The target is Stage V sporulation protein G from Bacillota: MEFKAEIKKTFTGPDKLRAVCSVILDDCFLVKNVRVVEGEKGLFVSLPSRRNVKGEWVEHCFPMTKELRAKLSAAVLEAYEAAVQNEAAAVS

The starting nanobody, numbered sequentially along its chain, is: QVQLQESGGGLVQPGGSLRLSCAASGSISNLDLIGWYRQDPGKGRELVALIYSSGNTSYAGSVKGRFTISRDNAKNTVYLEMSSLKPEDTAVYYCNALRMLSYYIVLMFWGQGTQVTVSS

Predicted structure:
């Protein structure tokens, strides 16, 4: 399965959200509202999610294997870092 | 904490071959995904090839059958063997690695890049 990530917006504020993006699967399926979030030990890539009755965030769709999640995360984070670099160059 | 250093780039004629190396400063057995991206000037980076800690591989359609990614855990090095090179393969090639600290939290590392030029 091939992933293409499209960064829609980046954030630099005090919260942990760093980006919102879309991911295209095999050039034929779009997943909107994928998020890049800064955790204490690293970044994580969150699929579209909602809170359950216990108040926990649950992803509506997600990679079912560790390898597929790694591939998705790499594609999203590569796109995120490129977008951040472009914004830094534009400001300086 | 992993540093990646690429080598093996250079000038080659169409139809030629090159072998790129990506040496890691630490054990690559702790890296869940290692791969190669390439970038032409003024364009975004393109995924070329991936190798997982399992040994499973994935390739971009444009390089399938011509490029081979492999790993040597003893040398903490990943290789990209490129054959039947075309002018379209001209780019800076970047080594990239991802370590999953958990199912959700990841660290990603980049090398500095090595130039591959395919020209007659």

Every structure and outcome here reflects a computed view of the interface rather than a laboratory measurement.

How does the I105L design compare with the starting nanobody in affinity for the target? It is predicted to outperform it, and becomes the incumbent. In CDR3, Ile105 rests against only the target's Gly42, whereas leucine also reaches Leu43 and Phe44. The binder's Tyr104 gains a backbone hydrogen bond with target Val45, suggesting that moving the side chain's branch away from the backbone helps the loop lie along the target's strand.

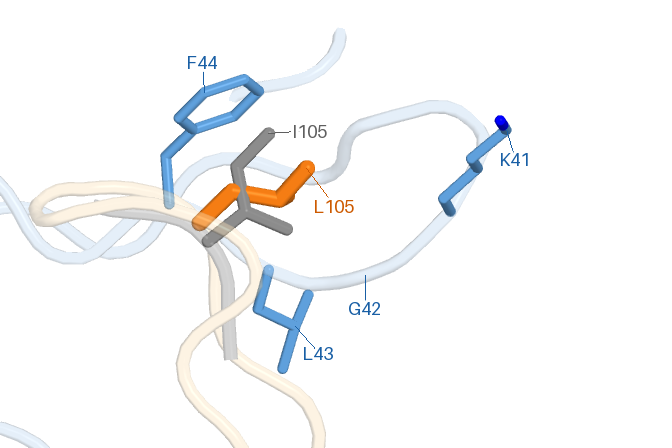
I105L beside target Gly42, Leu43 and Phe44, with the old side chain gray, the new one orange and the target's residues blue. In every panel, a dashed line is a polar contact in that particular model; the text follows the consensus of the predictions, so the two can differ.

Could N56H with M100E weaken the interaction? Yes, the predicted loss is large, and the incumbent stays. In CDR2, Asn56 hydrogen bonds to target Glu67, while Met100 in CDR3 lies against target Lys66, Arg69 and Ala70. The mutant cannot be placed reliably. Burying a charge at position 100 may be costly, but neither mutation is tested alone.

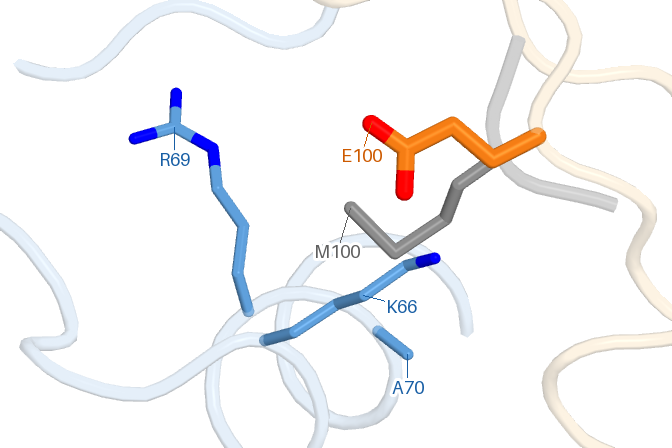
M100E laid onto the earlier design's pose, with target Lys66, Arg69 and Ala70.

Is L33Y beneficial, detrimental or neutral? Strongly detrimental, by prediction. Leu33 in CDR1 touches the target's helix at Ala70, and tyrosine extends to Ala74, but the salt bridge between binder Arg45 and target Glu78 disappears. The larger ring may shift the nanobody on the helix.

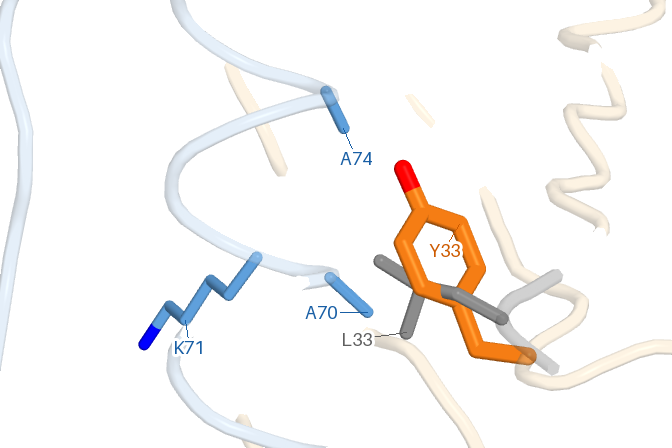
L33Y with target Ala70, Lys71 and Ala74.

Is the L105V design a poorer binder than the incumbent? Yes, it is predicted to be poorer. Valine keeps leucine's contacts with target Gly42 and Phe44 but loses Leu43, and binder Tyr104 gives up its backbone bond with target Val45. Like the original isoleucine, valine branches next to the backbone, a shape that seems less suitable here.

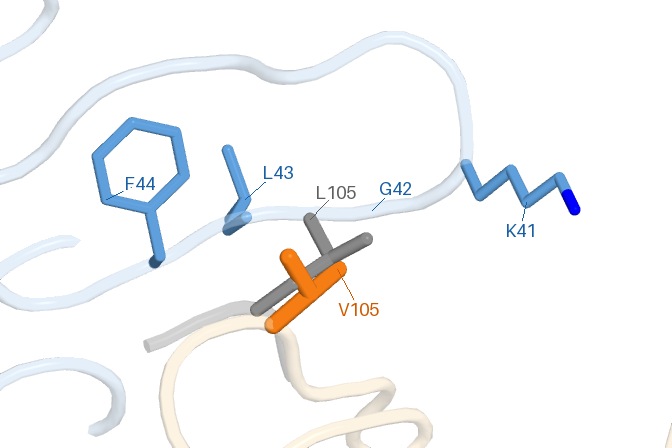
L105V with target Gly42, Leu43 and Phe44.

True or false: L107M would boost the binder's affinity? False; predicted affinity stays about level, and leucine is retained. Either side chain at this CDR3 position merely grazes target Lys41 and Gly42, so exchanging one hydrophobic group for another probably matters little.

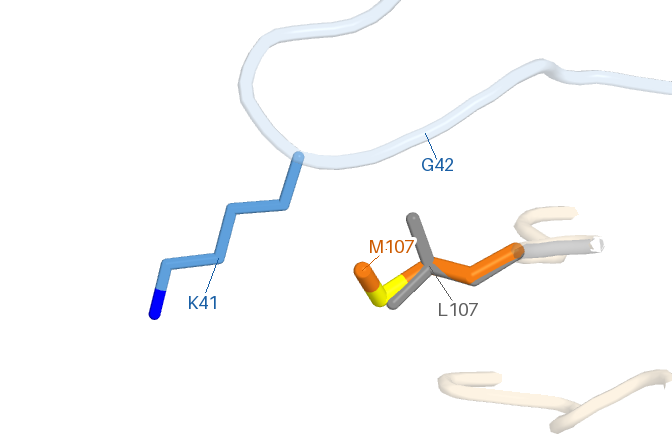
L107M with target Lys41 and Gly42.

How does the design with L50I and S58L compare with the incumbent? It falls short in the prediction. Both CDR2 positions still touch target Lys71, but leucine cannot make Ser58's hydrogen bond to it. Binder Arg45 also loses its salt bridge to target Glu78. These polar losses may explain the decline, though the mutations' effects cannot be separated.

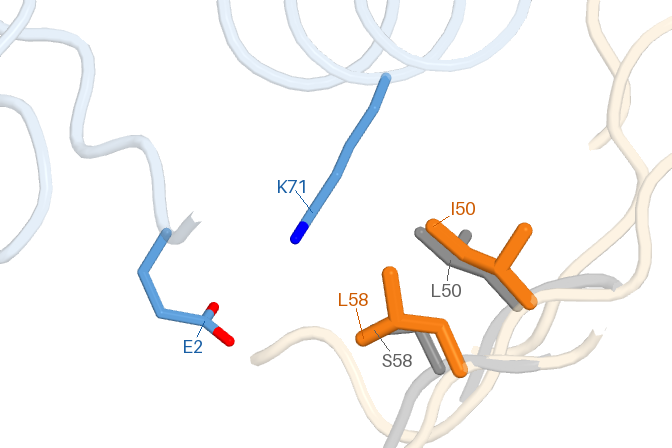
L50I and S58L with target Glu2 and Lys71.

Could Y103R with Y104M weaken the interaction? Unlikely; the pair is expected to strengthen it, and this design becomes the incumbent. In CDR3, Arg103 preserves tyrosine's backbone hydrogen bond to target Arg69, despite bringing like charges together. Met104 keeps the backbone bond with target Val45 and meets Ser46 instead of Phe44, Glu59 and Arg69. Flexible side chains may fit more easily than rings, but the contacts do not clearly explain the gain or assign it to either mutation.

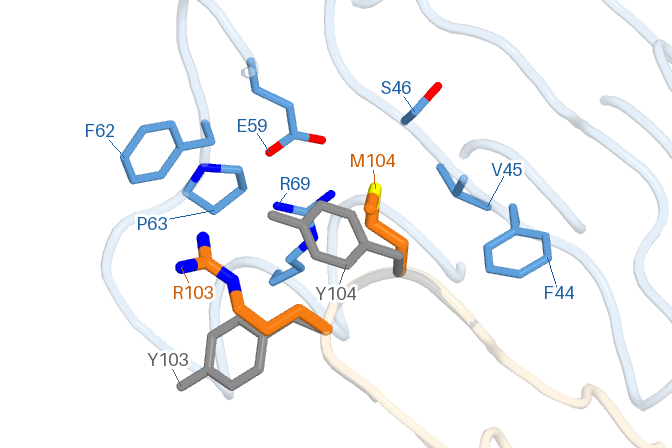
Y103R and Y104M with target Phe44, Val45, Ser46, Glu59 and Arg69.

Which label fits S58L with R103V: beneficial, detrimental or neutral? Detrimental, by a wide computed margin. No dependable binding arrangement emerges. Leucine removes the hydroxyl that bonds to target Lys71, and valine shortens a side chain that lies against target Arg69. S58L has now appeared in two poorer designs, though never by itself.

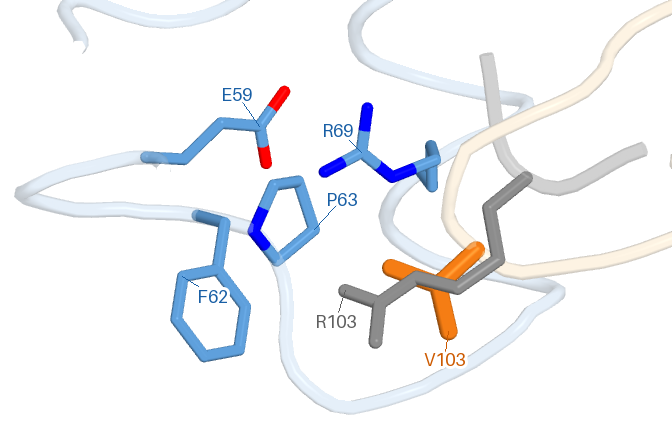
R103V with target Glu59, Phe62, Pro63 and Arg69.

Is the L98F design a poorer binder than the incumbent? Yes, it is predicted to be far poorer. Leu98 in CDR3 fits against Ala70, Ser73 and Ala74 on the target's helix, whereas the phenylalanine design has no trustworthy placement. Such small target residues let the helix approach closely, probably leaving too little room for a rigid ring.

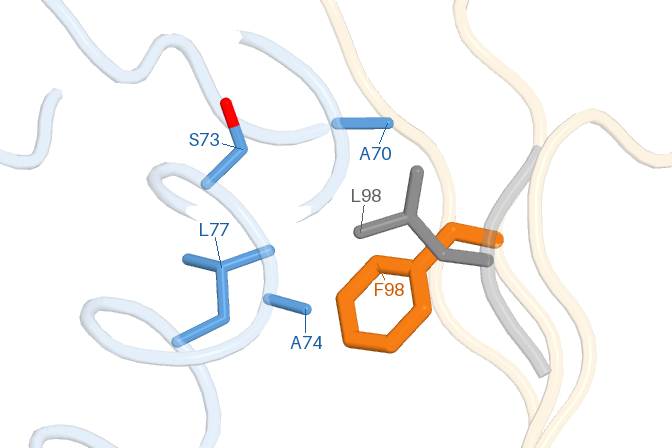
L98F with target Ala70, Ser73, Ala74 and Leu77.

True or false: L98S would raise affinity? False; computed affinity drops sharply. Serine scarcely reaches target Ala74 and leaves Ala70 and Ser73, while binder Met100 loses its hold on target Lys66 and Arg69. With both larger and smaller replacements faring badly, position 98 appears to need a hydrophobic group of about leucine's size.

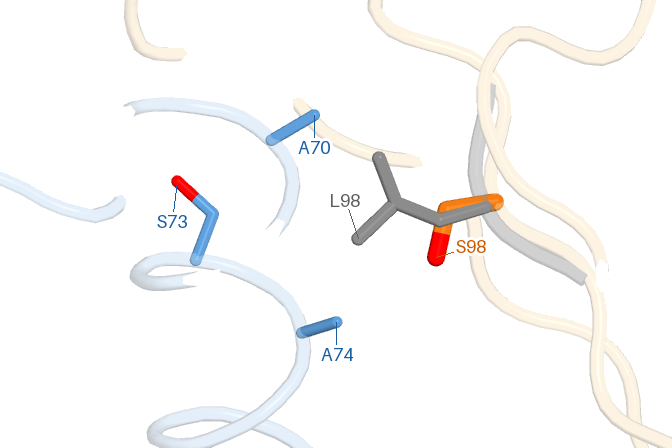
L98S with target Ala70, Ser73 and Ala74.

How does the L107I design compare with the incumbent in affinity? The predictions match closely, so the mutation is not kept. Isoleucine meets target Lys41 more fully than leucine does, and binder Val106 regains contact with target Ser73, but this extra packing apparently adds little.

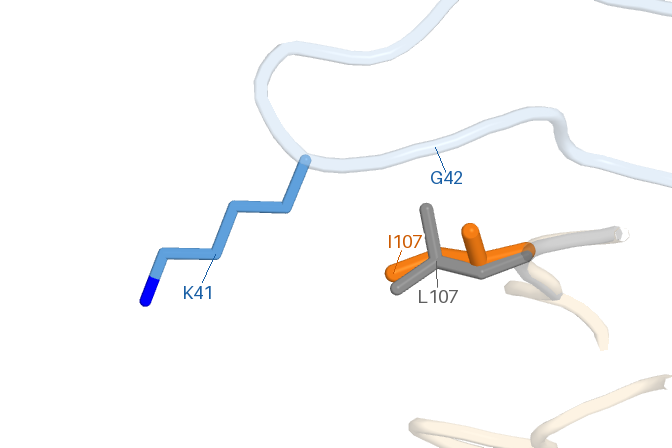
L107I with target Lys41 and Gly42.

Could Y52W with L105Q weaken the interaction? Yes, it is predicted to do so. In CDR2, Trp52 keeps tyrosine's contact with target Glu67, adds a hydrogen bond to that residue's backbone and reaches Lys71. Gln105 bonds to the backbone of target Gly42 but loses Leu43. The new bonds may not repay the lost hydrophobic contact, although tryptophan could also be responsible.

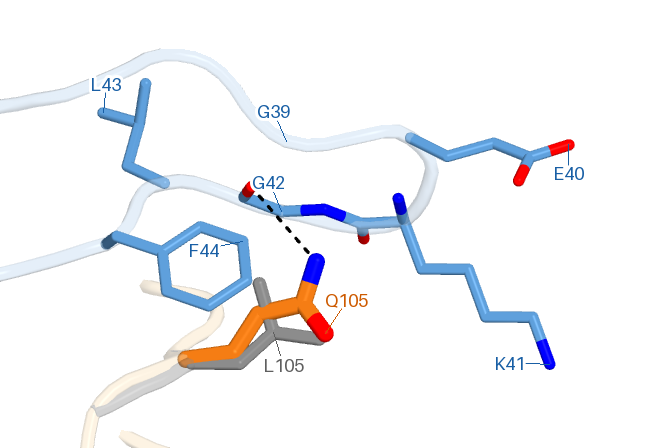
L105Q with target Lys41, Gly42, Leu43 and Phe44.

Is L107S best called beneficial, detrimental or neutral? Neutral, as modelled, and the incumbent stands. Serine replaces leucine's glancing contacts with a hydrogen bond to the backbone of target Lys41. That bond may only just offset the cost of separating both partners from water.

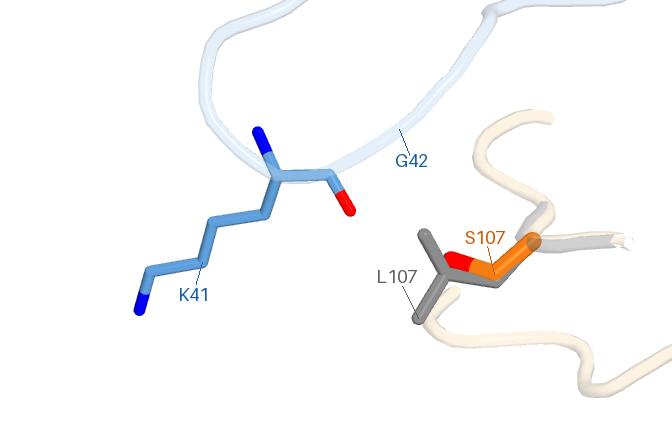
L107S with target Lys41 and Gly42.

Is the M104R design a poorer binder than the incumbent? No, it is predicted to be about equivalent, and methionine stays. Arginine retains the backbone bond with target Val45 and trades contact with Ser46 for a salt bridge to Glu59. It also approaches the target's Arg69, so attraction and repulsion may roughly cancel.

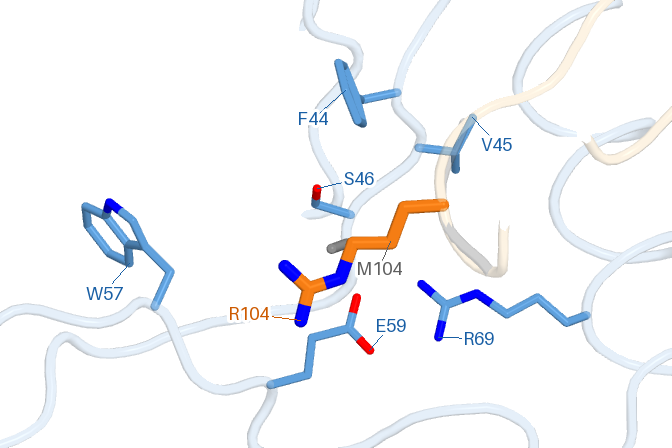
M104R with target Val45, Ser46, Glu59 and Arg69.

True or false: L107Q would boost the binder's affinity? True; predicted affinity goes up, making this the incumbent. Where leucine only brushes the target's loop, glutamine hydrogen bonds to the backbone of Lys41. Serine makes such a bond without benefit, so the bond alone is not the explanation. Glutamine's longer reach might allow better geometry.

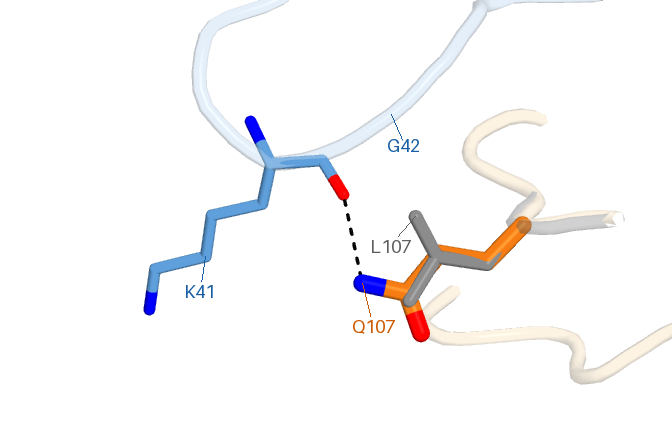
L107Q with target Lys41 and Gly42.

How does the design with M104A and L105I measure up to the incumbent? It is predicted to fall far short. Ala104 touches target Phe44 but loses the backbone bond with Val45, and Ile105 abandons target Gly42, Leu43 and Phe44 for Lys41. Hydrogen bonds from the backbone of binder Val106 to target Leu43, and of binder Arg103 to target Arg69, also vanish. Together the mutations seem to pull CDR3 off the strand.

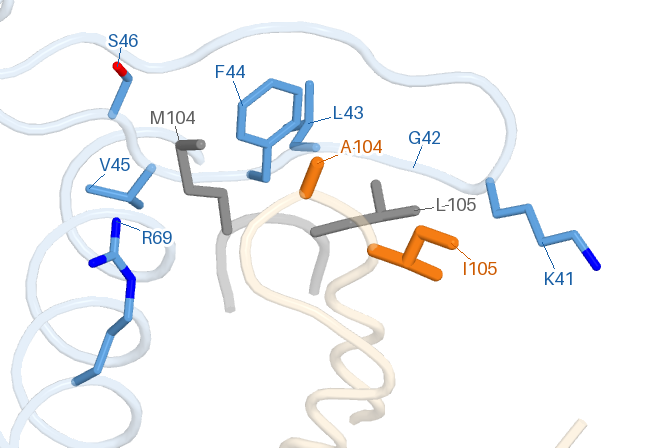
M104A and L105I with target Lys41 through Ser46 and Arg69.

On the present incumbent, is L33Y beneficial, detrimental or neutral? Detrimental again in the prediction, though less severely. Tyrosine once more adds target Ala74 to the Ala70 contact, and binder Arg45 again loses its salt bridge with target Glu78. New contacts, including a backbone hydrogen bond between that same pair, may soften the loss.

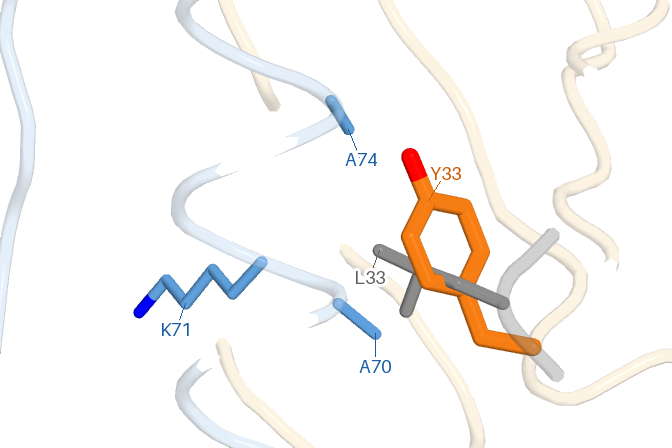
L33Y with target Ala70, Lys71 and Ala74.

Which describes D32Y with L50D: beneficial, detrimental or neutral? Detrimental, as computed, so neither is kept. In CDR1, Tyr32 exchanges aspartate's salt bridge with target Lys66 for packing against Lys66, Glu67 and Ala70. Asp50 adds a salt bridge to target Lys71, but binder Leu98 and Met100 lose touch with target Ser73 and Arg69, respectively. The fit along the helix may loosen, through either mutation or both.

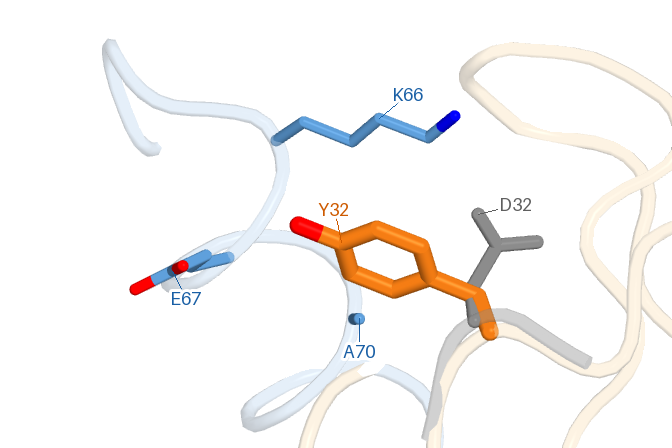
D32Y with target Lys66, Glu67 and Ala70.

The best design carries I105L, Y103R, Y104M and L107Q. It is predicted to bind far better than the starting nanobody, with a confidently modelled interface.

Its sequence is: QVQLQESGGGLVQPGGSLRLSCAASGSISNLDLIGWYRQDPGKGRELVALIYSSGNTSYAGSVKGRFTISRDNAKNTVYLEMSSLKPEDTAVYYCNALRMLSRMLVQMFWGQGTQVTVSS

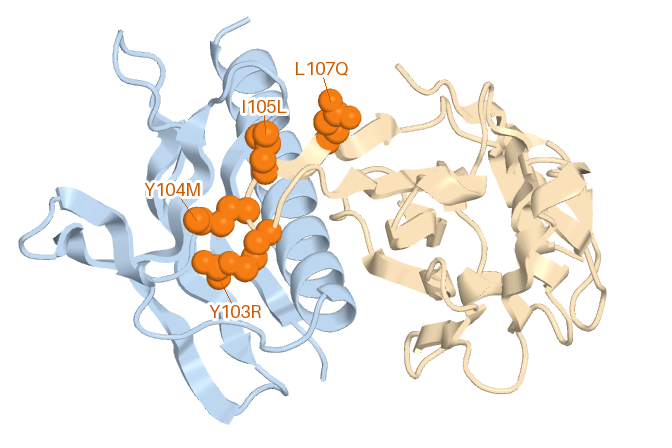
The whole final complex, with the target pale blue, the binder pale orange and the side chains that differ from the start as orange spheres.

The predictions favor a binder that holds both the target's strand and its helix. Along the strand, binder positions 104 and 106 pair their backbones with target Val45 and Leu43, supported by leucine at 105. Methionine or arginine serves at 104, and glutamine does best among the residues tried at 107. Arg103 sits against target Arg69 and, in the final model, forms a salt bridge with Glu59.

Along the helix, the predictions favor leucines at 33 and 98 against the small residues around target Ala70, with Met100 alongside. Polar partners surround this patch: binder Asp32 for target Lys66, Ser54 and Asn56 for target Glu67, Ser58 for target Lys71, and framework Arg45 for target Glu78. They disfavor aromatic rings at 33 or 98, serine at 98, and valine or isoleucine at 105. Designs that give up the established polar pairs also tend to fare worse, even when they gain contacts elsewhere.